# Design review: a nanobody against a Microbacterium DUF3846 domain-containing protein

Target sequence: MVQGIIIPADNTAPLRTSMLDSLEDCQRAVGGWIEAVDIPDLGVTMYVNDEGLIRDLPFNRRATFLWRFHVPQARDARLVGDVAVVGLTDDEGENTELPIELGRRLVEPGVYRVRTREHGGSRWHEEPIDRDDYLETVVWAALLQEMSPALEVRIERVEDESDQP

Starting nanobody (VHH): QLQLVESGGGLVQAGGSLRLSCTASGFVKRMGWFRQGPGKEREFVASIHISLNFTYYADSVKGRFTISRDNAKNTLYLQMNSLKSEDTAVYYCAAEELRSNTRGFEFDYWGKGTRVTVSS

Structure prediction before any mutation:
Amino acid sequence: MVQGIIIPADNTAPLRTSMLDSLEDCQRAVGGWIEAVDIPDLGVTMYVNDEGLIRDLPFNRRATFLWRFHVPQARDARLVGDVAVVGLTDDEGENTELPIELGRRLVEPGVYRVRTREHGGSRWHEEPIDRDDYLETVVWAALLQEMSPALEVRIERVEDESDQP
Amino acid sequence: QLQLVESGGGLVQAGGSLRLSCTASGFVKRMGWFRQGPGKEREFVASIHISLNFTYYADSVKGRFTISRDNAKNTLYLQMNSLKSEDTAVYYCAAEELRSNTRGFEFDYWGKGTRVTVSS
């Protein structure tokens, strides 16, 4: 049994946990034929709808910017429809468990902050925005990165900062 | 059933440029270019997932080659710049049909290839 997360294309709908063991489970969650795309830095695979040429599905803002922020090659990508997220698929192509810390970020509220650094610089600067939703923080960070290509952008969880010097 | 027709190969001097074309006879979800140099295995060059608008490049060609597509003509292009002698190969167009399995980079259809020779 592999637990994963569904990111609905409807931005007002909350993320959902789901059991995503089989190809059929992922196709049902996505509502069609799927493509697997990896985000290695997060340790996940996203299953995304690949029928956009023949179906008029809504833009998935949260999943699109999650992919763009972490995968430079995805900068022009556009994901549509609901998206299923599991841990990185193994060498056999089987789904793995979503990394537990990422799962917590996706479904539980927290306090998130964005930091920026000029490319090649040494000092990180804190953006003055606190957000309680991880994916909304990712969307904003991705947009900031696109508007200011000279900046490196990172997301930090504030509670970890309060525990560390 | 799906047919892929390449064109644009030829002889070009090192440092030069060449554009390859490939026309597909039907709908596909992914198209790409592979090449096979003398005495070498066929290797991946570049690909595009059409609906996702997502491109991949082999490290050996990043920054020099650009894959693109004309949707109206159902035609894939490979713009090859700053060519080197190591780029000498037969270049194959490949395609993955719409509604195939979930793992990418399994190409179902292949063209006959077009030869690119880079002279020093």

The site mixes charged and nonpolar surface. The target's acidic E35, D50 and E51 form salt bridges with the binder's K29, R30 and R99. Around them, target W33, V48, L53, I54 and W67 offer hydrophobic contacts, many of them to the binder loop spanning positions 49 to 54.

All structures and outcomes here are computed, and none is measured. Numbering is sequential along each chain and follows no antibody scheme. Each trial mutates the working design, meaning the best binder so far.

## Trial 1: R99Y and S100D

Binder R99 lies against target W33 and forms a salt bridge with E51, while binder S100 grazes W33. The double mutant is predicted to underperform the working design. It cannot be placed reliably on the target. Removing a positive charge and adding a negative one near E51 is a plausible cause, though the two effects are not separated.

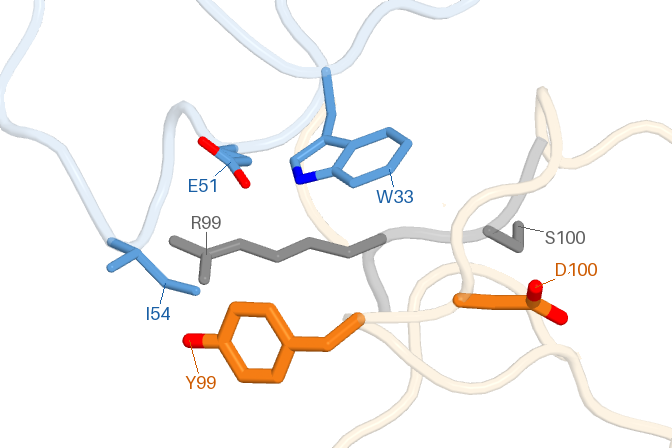
R99Y and S100D near target W33, E51 and I54, with old side chains gray, new ones orange and target residues blue. In every panel, a dashed line is a polar contact in that particular model; the text counts only contacts that most of the models share.

## Trial 2: R30Y and R103G

Binder R30 pairs with target E35, and binder R103 lightly contacts target A36, D38 and T89. Under these mutations, the interface is expected to become weaker. No dependable binding geometry emerges, perhaps because losing both arginines reduces attraction to an acidic surface.

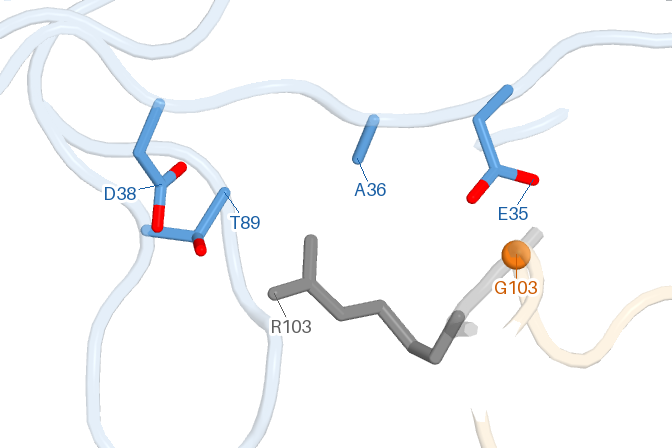
R103G, overlaid on the working design's pose, near target E35, A36, D38 and T89.

## Trial 3: S51Y

Binder S51 hydrogen-bonds to the backbone of target D50 and rests against G52. Checked in silico, S51Y looks like a downgrade. Its placement is uncertain, but tyrosine may be too large to sit so near the target's main chain.

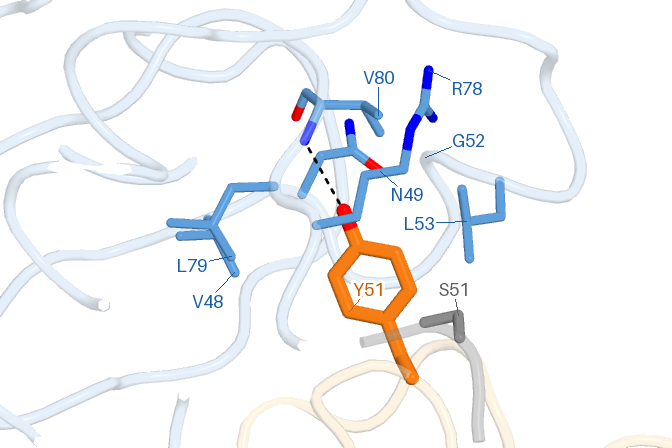
S51Y near target V48, N49, G52, L53 and R78.

## Trial 4: S51G and S100L

These mutations replace the serine beside target D50 and G52 and the one that skims target W33. Relative to the working design, they weaken the predicted association. The model settles on no clear pose. Glycine lacks serine's hydroxyl and may loosen the loop, but the leucine could also be responsible.

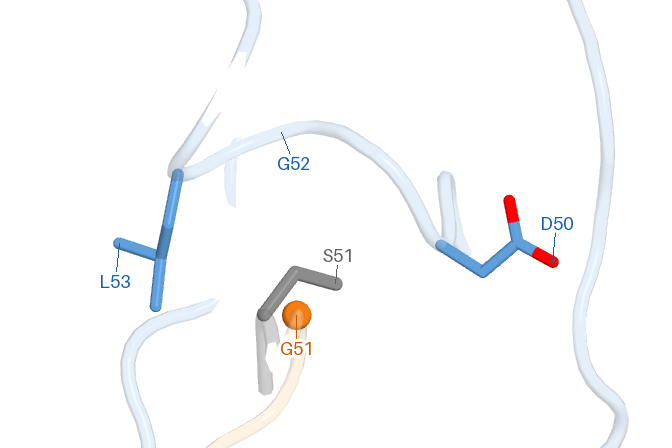
S51G beside target D50, G52 and L53.

## Trial 5: H49Y

Binder H49 sits against target E35 and D50. The binder with H49Y is predicted to underperform the working design. Its contacts cannot be assigned with confidence, though the larger ring may fit poorly beside these carboxylates.

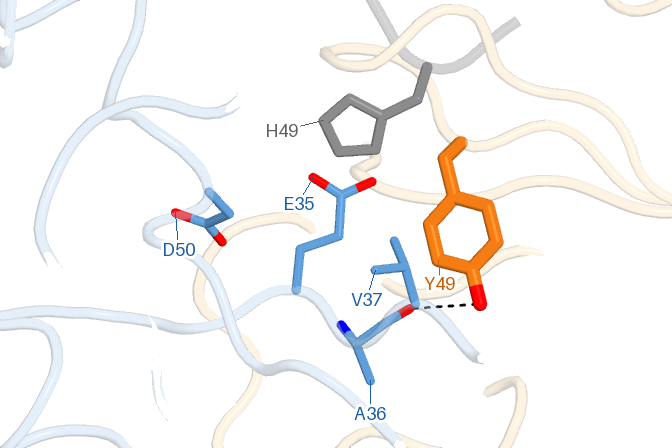
H49Y near target E35, A36, V37 and D50.

## Trial 6: S100E and R103Y

Both original residues make only glancing contact, S100 with target W33 and R103 with target A36, D38 and T89. With this pair, the computed interface becomes weaker. The pose is unreliable. Both mutations make the binder more negative, which probably suits this site poorly.

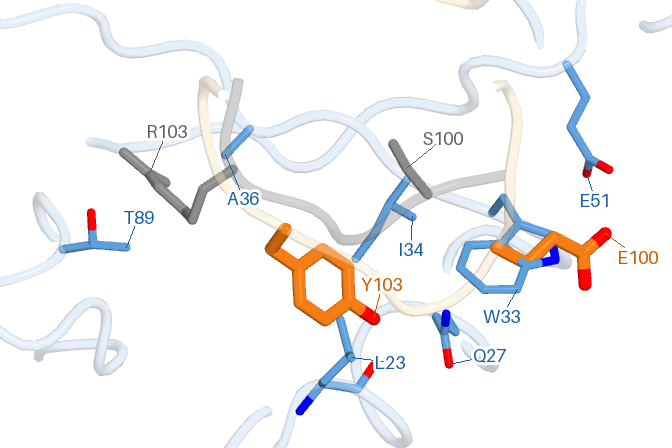
S100E and R103Y, overlaid on the working design's pose, near target W33, A36, E51 and T89.

## Trial 7: I50L

Binder I50 makes hydrophobic contact with target L53. In silico, I50L looks like an upgrade, and it joins the working design. Leucine touches the same residue, so the contacts alone do not explain the gain. Moving the side chain's branch away from the backbone may ease the fit.

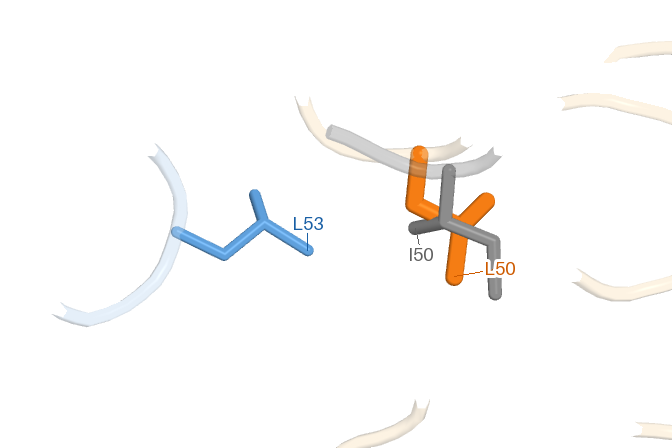
I50L beside target L53.

## Trial 8: N53E

Binder N53 leans on target D76 and hydrogen-bonds to its backbone. Relative to the working design, N53E greatly weakens the modelled association. No trustworthy pose remains. Glutamate lacks the amide's hydrogen-bond donor and would bring a negative charge toward D76, and either could hurt.

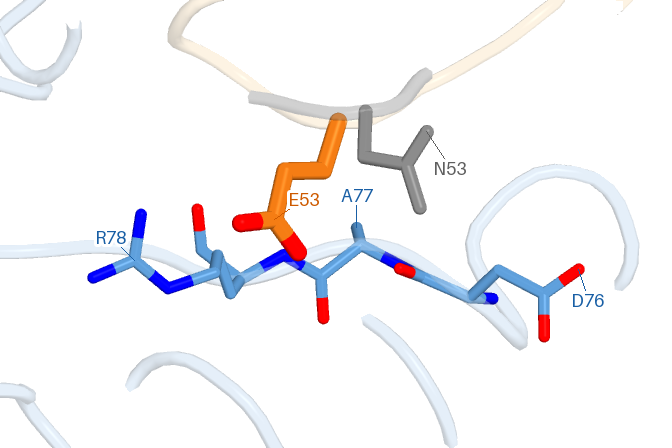
N53E, overlaid on the working design's pose, near target D76, A77 and R78.

## Trial 9: L52E

Binder L52 nestles against target E35, V48 and W67, and shares a backbone hydrogen bond with R78. The L52E binder is predicted to fall far short of the working design. It has no well-defined placement, probably because a carboxylate is costly to bury among nonpolar groups and next to E35.

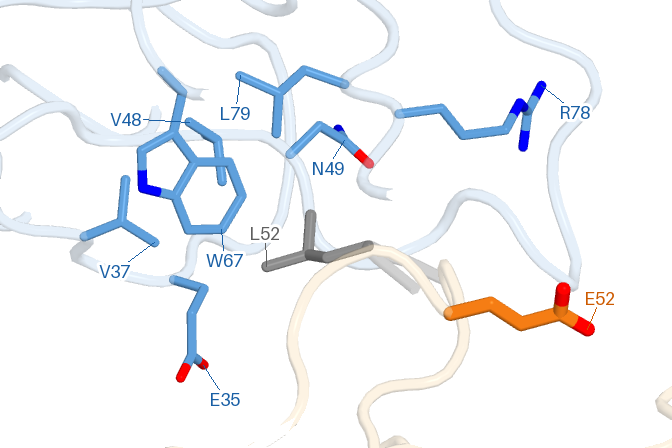
L52E, overlaid on the working design's pose, among target E35, V48, W67 and R78.

## Trial 10: T102I and F107P

Binder T102 just reaches target E35, and binder F107 has no consistent target contact. Under these mutations, the interface is expected to become much stronger, and both are carried forward.

I102 now lies against target L23 and I34, and its backbone hydrogen-bonds to that of A36, in a target strand. The nonpolar side chain may anchor the loop where the main chains can pair. P107 makes no lasting contact but could reshape the loop, so neither mutation earns sole credit.

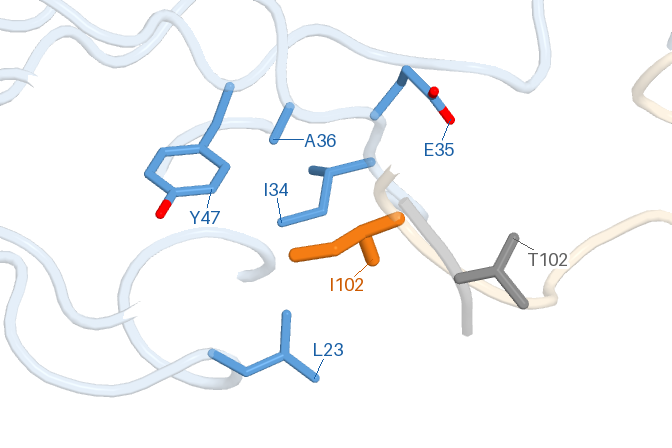
T102I near target L23, I34, E35, A36 and Y47.

## Trial 11: I102M and R103Y

Binder I102 engages target L23, I34 and A36. In the working design, binder R103 now forms a salt bridge with target D38 and a hydrogen bond with T89. Checked computationally, this pair looks like a large downgrade.

M102 keeps L23 and I34 and reaches target Y47, but loses the backbone bond, while Y103 holds no stable contact. Binder R99 also lets go of target W33 and E51, as binder S100 settles against W33. This suggests that the loop shifts, through either mutation or both.

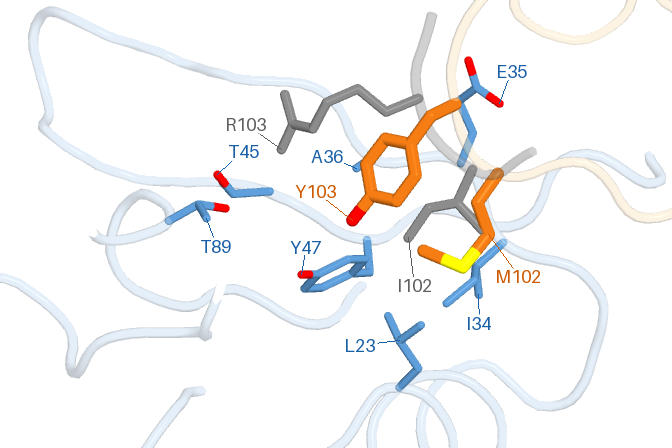
I102M and R103Y near target L23, I34, A36, Y47 and T89.

## Trial 12: F54V

Binder F54 rests on target W67, Q73 and A74. F54V leaves the predicted association about the same, and the working design keeps F54. Valine retains W67 and trades the other contacts for target A77, so an aromatic ring seems unnecessary here.

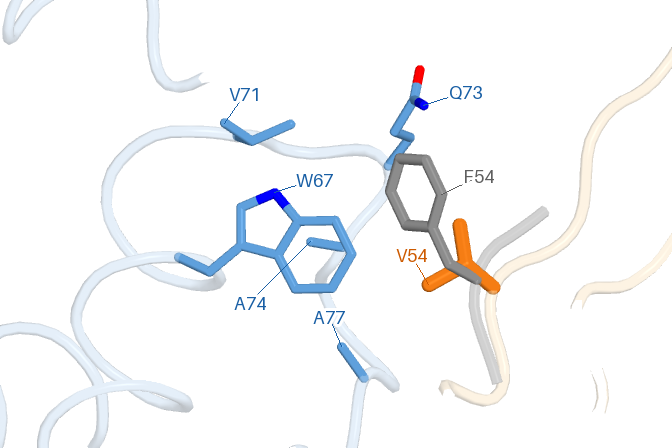
F54V near target W67, Q73, A74 and A77.

## Trial 13: F54V and I102S

Binder F54 contacts target W67, Q73 and A74, while binder I102 holds target L23, I34 and A36. The double mutant is predicted to underperform the working design by a wide margin.

V54 keeps W67 and Q73, but S102 only brushes target E35. Binder H49 also loses target D50, and binder R103 its bond to target T89. Since F54V alone is roughly neutral, the likely cause is serine's inability to cover the hydrophobic patch.

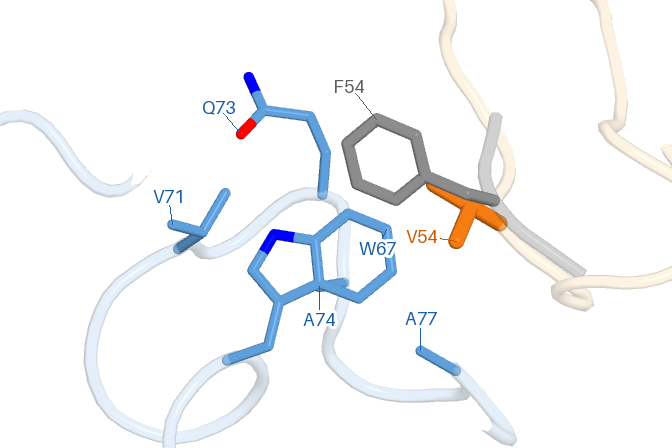
F54V in the double mutant, near target W67, Q73, A74 and A77.

## Trial 14: L50V and R103Y

Binder L50 touches target L53, and binder R103 bonds to target D38 and T89. With these mutations, the modelled interface becomes much weaker. The binding geometry is unresolved. Valine shortens the reach toward L53 and tyrosine cannot form the salt bridge, so either may contribute.

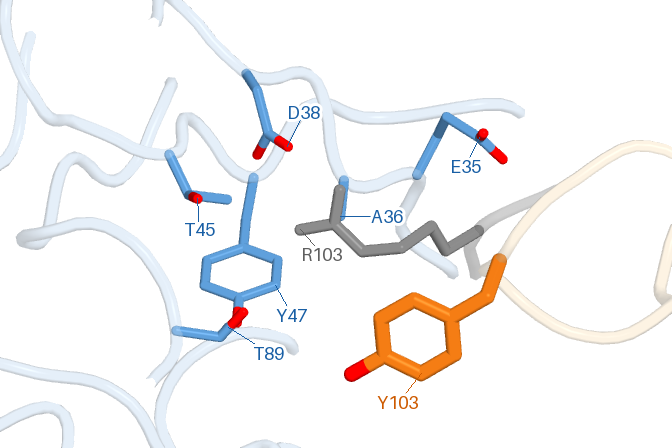
R103Y near target A36, D38, Y47 and T89.

## Trial 15: F54V and T55S

Binder F54 lies on target W67, Q73 and A74, and binder T55 grazes Q73. In silico, the pair looks like an upgrade, and both mutations enter the working design.

V54 contacts target W67 and A77, as in trial 12, and S55 has no persistent partner. The comparison points to T55S, at least alongside V54. The contacts do not explain why, although serine may let the loop relax.

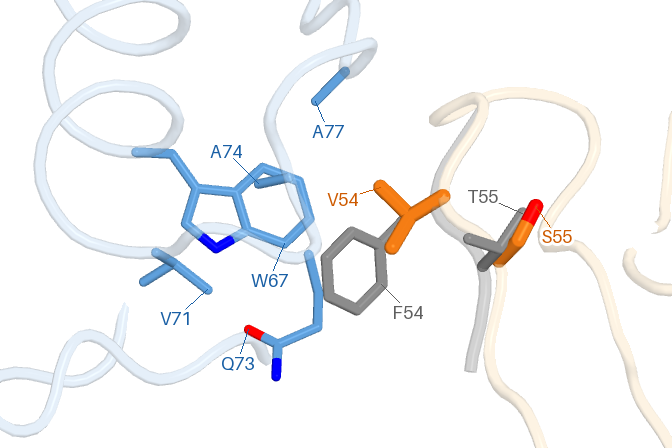
F54V and T55S near target W67, Q73, A74 and A77.

## Trial 16: S51R

Binder S51 now rests against target D50 and hydrogen-bonds to the backbone of G52. Relative to the working design, S51R sharply weakens the predicted association.

R51 touches target D50 and I54 but lacks the hydrogen bond. Binder V54 gains target Q73, while binder F27, K29 and L50 lose their packing against target I54, D50 and L53, respectively. Arginine's bulk probably displaces its neighbours, despite a charge that suits the site.

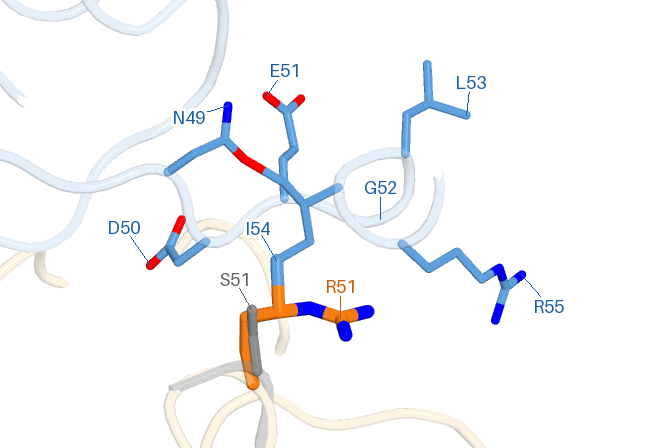
S51R near target D50, G52, L53 and I54.

## Trial 17: R30Y and L52D

Binder R30 pairs with target E35, and binder L52 contacts target E35, V48, W67 and the R78 backbone. This variant is predicted to bind far less well than the working design. It cannot be positioned with confidence. A lost salt bridge and an acid in a largely nonpolar spot are both plausible causes.

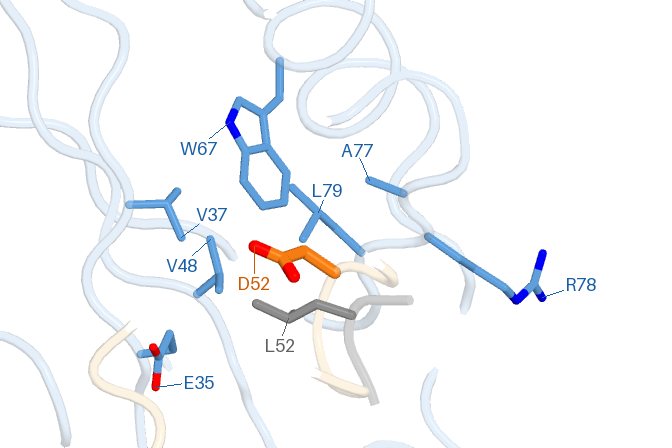
L52D, overlaid on the working design's pose, among target E35, V48, W67 and R78.

## The final design: I50L, F54V, T55S, T102I and F107P

The best design is the one from trial 15, which is predicted to bind far better than the starting nanobody.

Final sequence: QLQLVESGGGLVQAGGSLRLSCTASGFVKRMGWFRQGPGKEREFVASIHLSLNVSYYADSVKGRFTISRDNAKNTLYLQMNSLKSEDTAVYYCAAEELRSNIRGFEPDYWGKGTRVTVSS

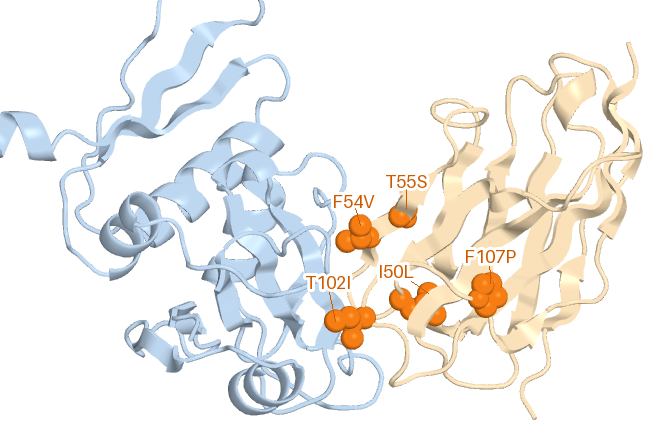
The final complex, with the target pale blue, the binder pale orange and side chains that differ from the start as orange spheres.

## What this target wants from a binder

The predictions favor hydrophobic anchors supported by backbone hydrogen bonds. Binder L52 covers target V48 and W67 while pairing with R78, and binder I102 covers target L23 and I34 while pairing with A36. Leucine is preferred to isoleucine at binder position 50, against target L53. Valine suffices at 54 and does better alongside S55. P107 accompanies I102, but its own contribution is unknown.

They also favor keeping positive charge opposite the target's acids: binder K29 with E35 and D50, R30 with E35, R99 with E51, and R103 with D38. The evidence for the arginines comes from double mutants, and K29 is untested. Compact polar residues suit the remaining close contacts, with binder H49 beside target E35 and D50, and binder S51 and N53 bonding to the target's backbone.

The predictions argue against acids at binder positions 52 and 53, bulky side chains at 51, tyrosine at 49, a small polar residue at 102, and trading away the interface arginines.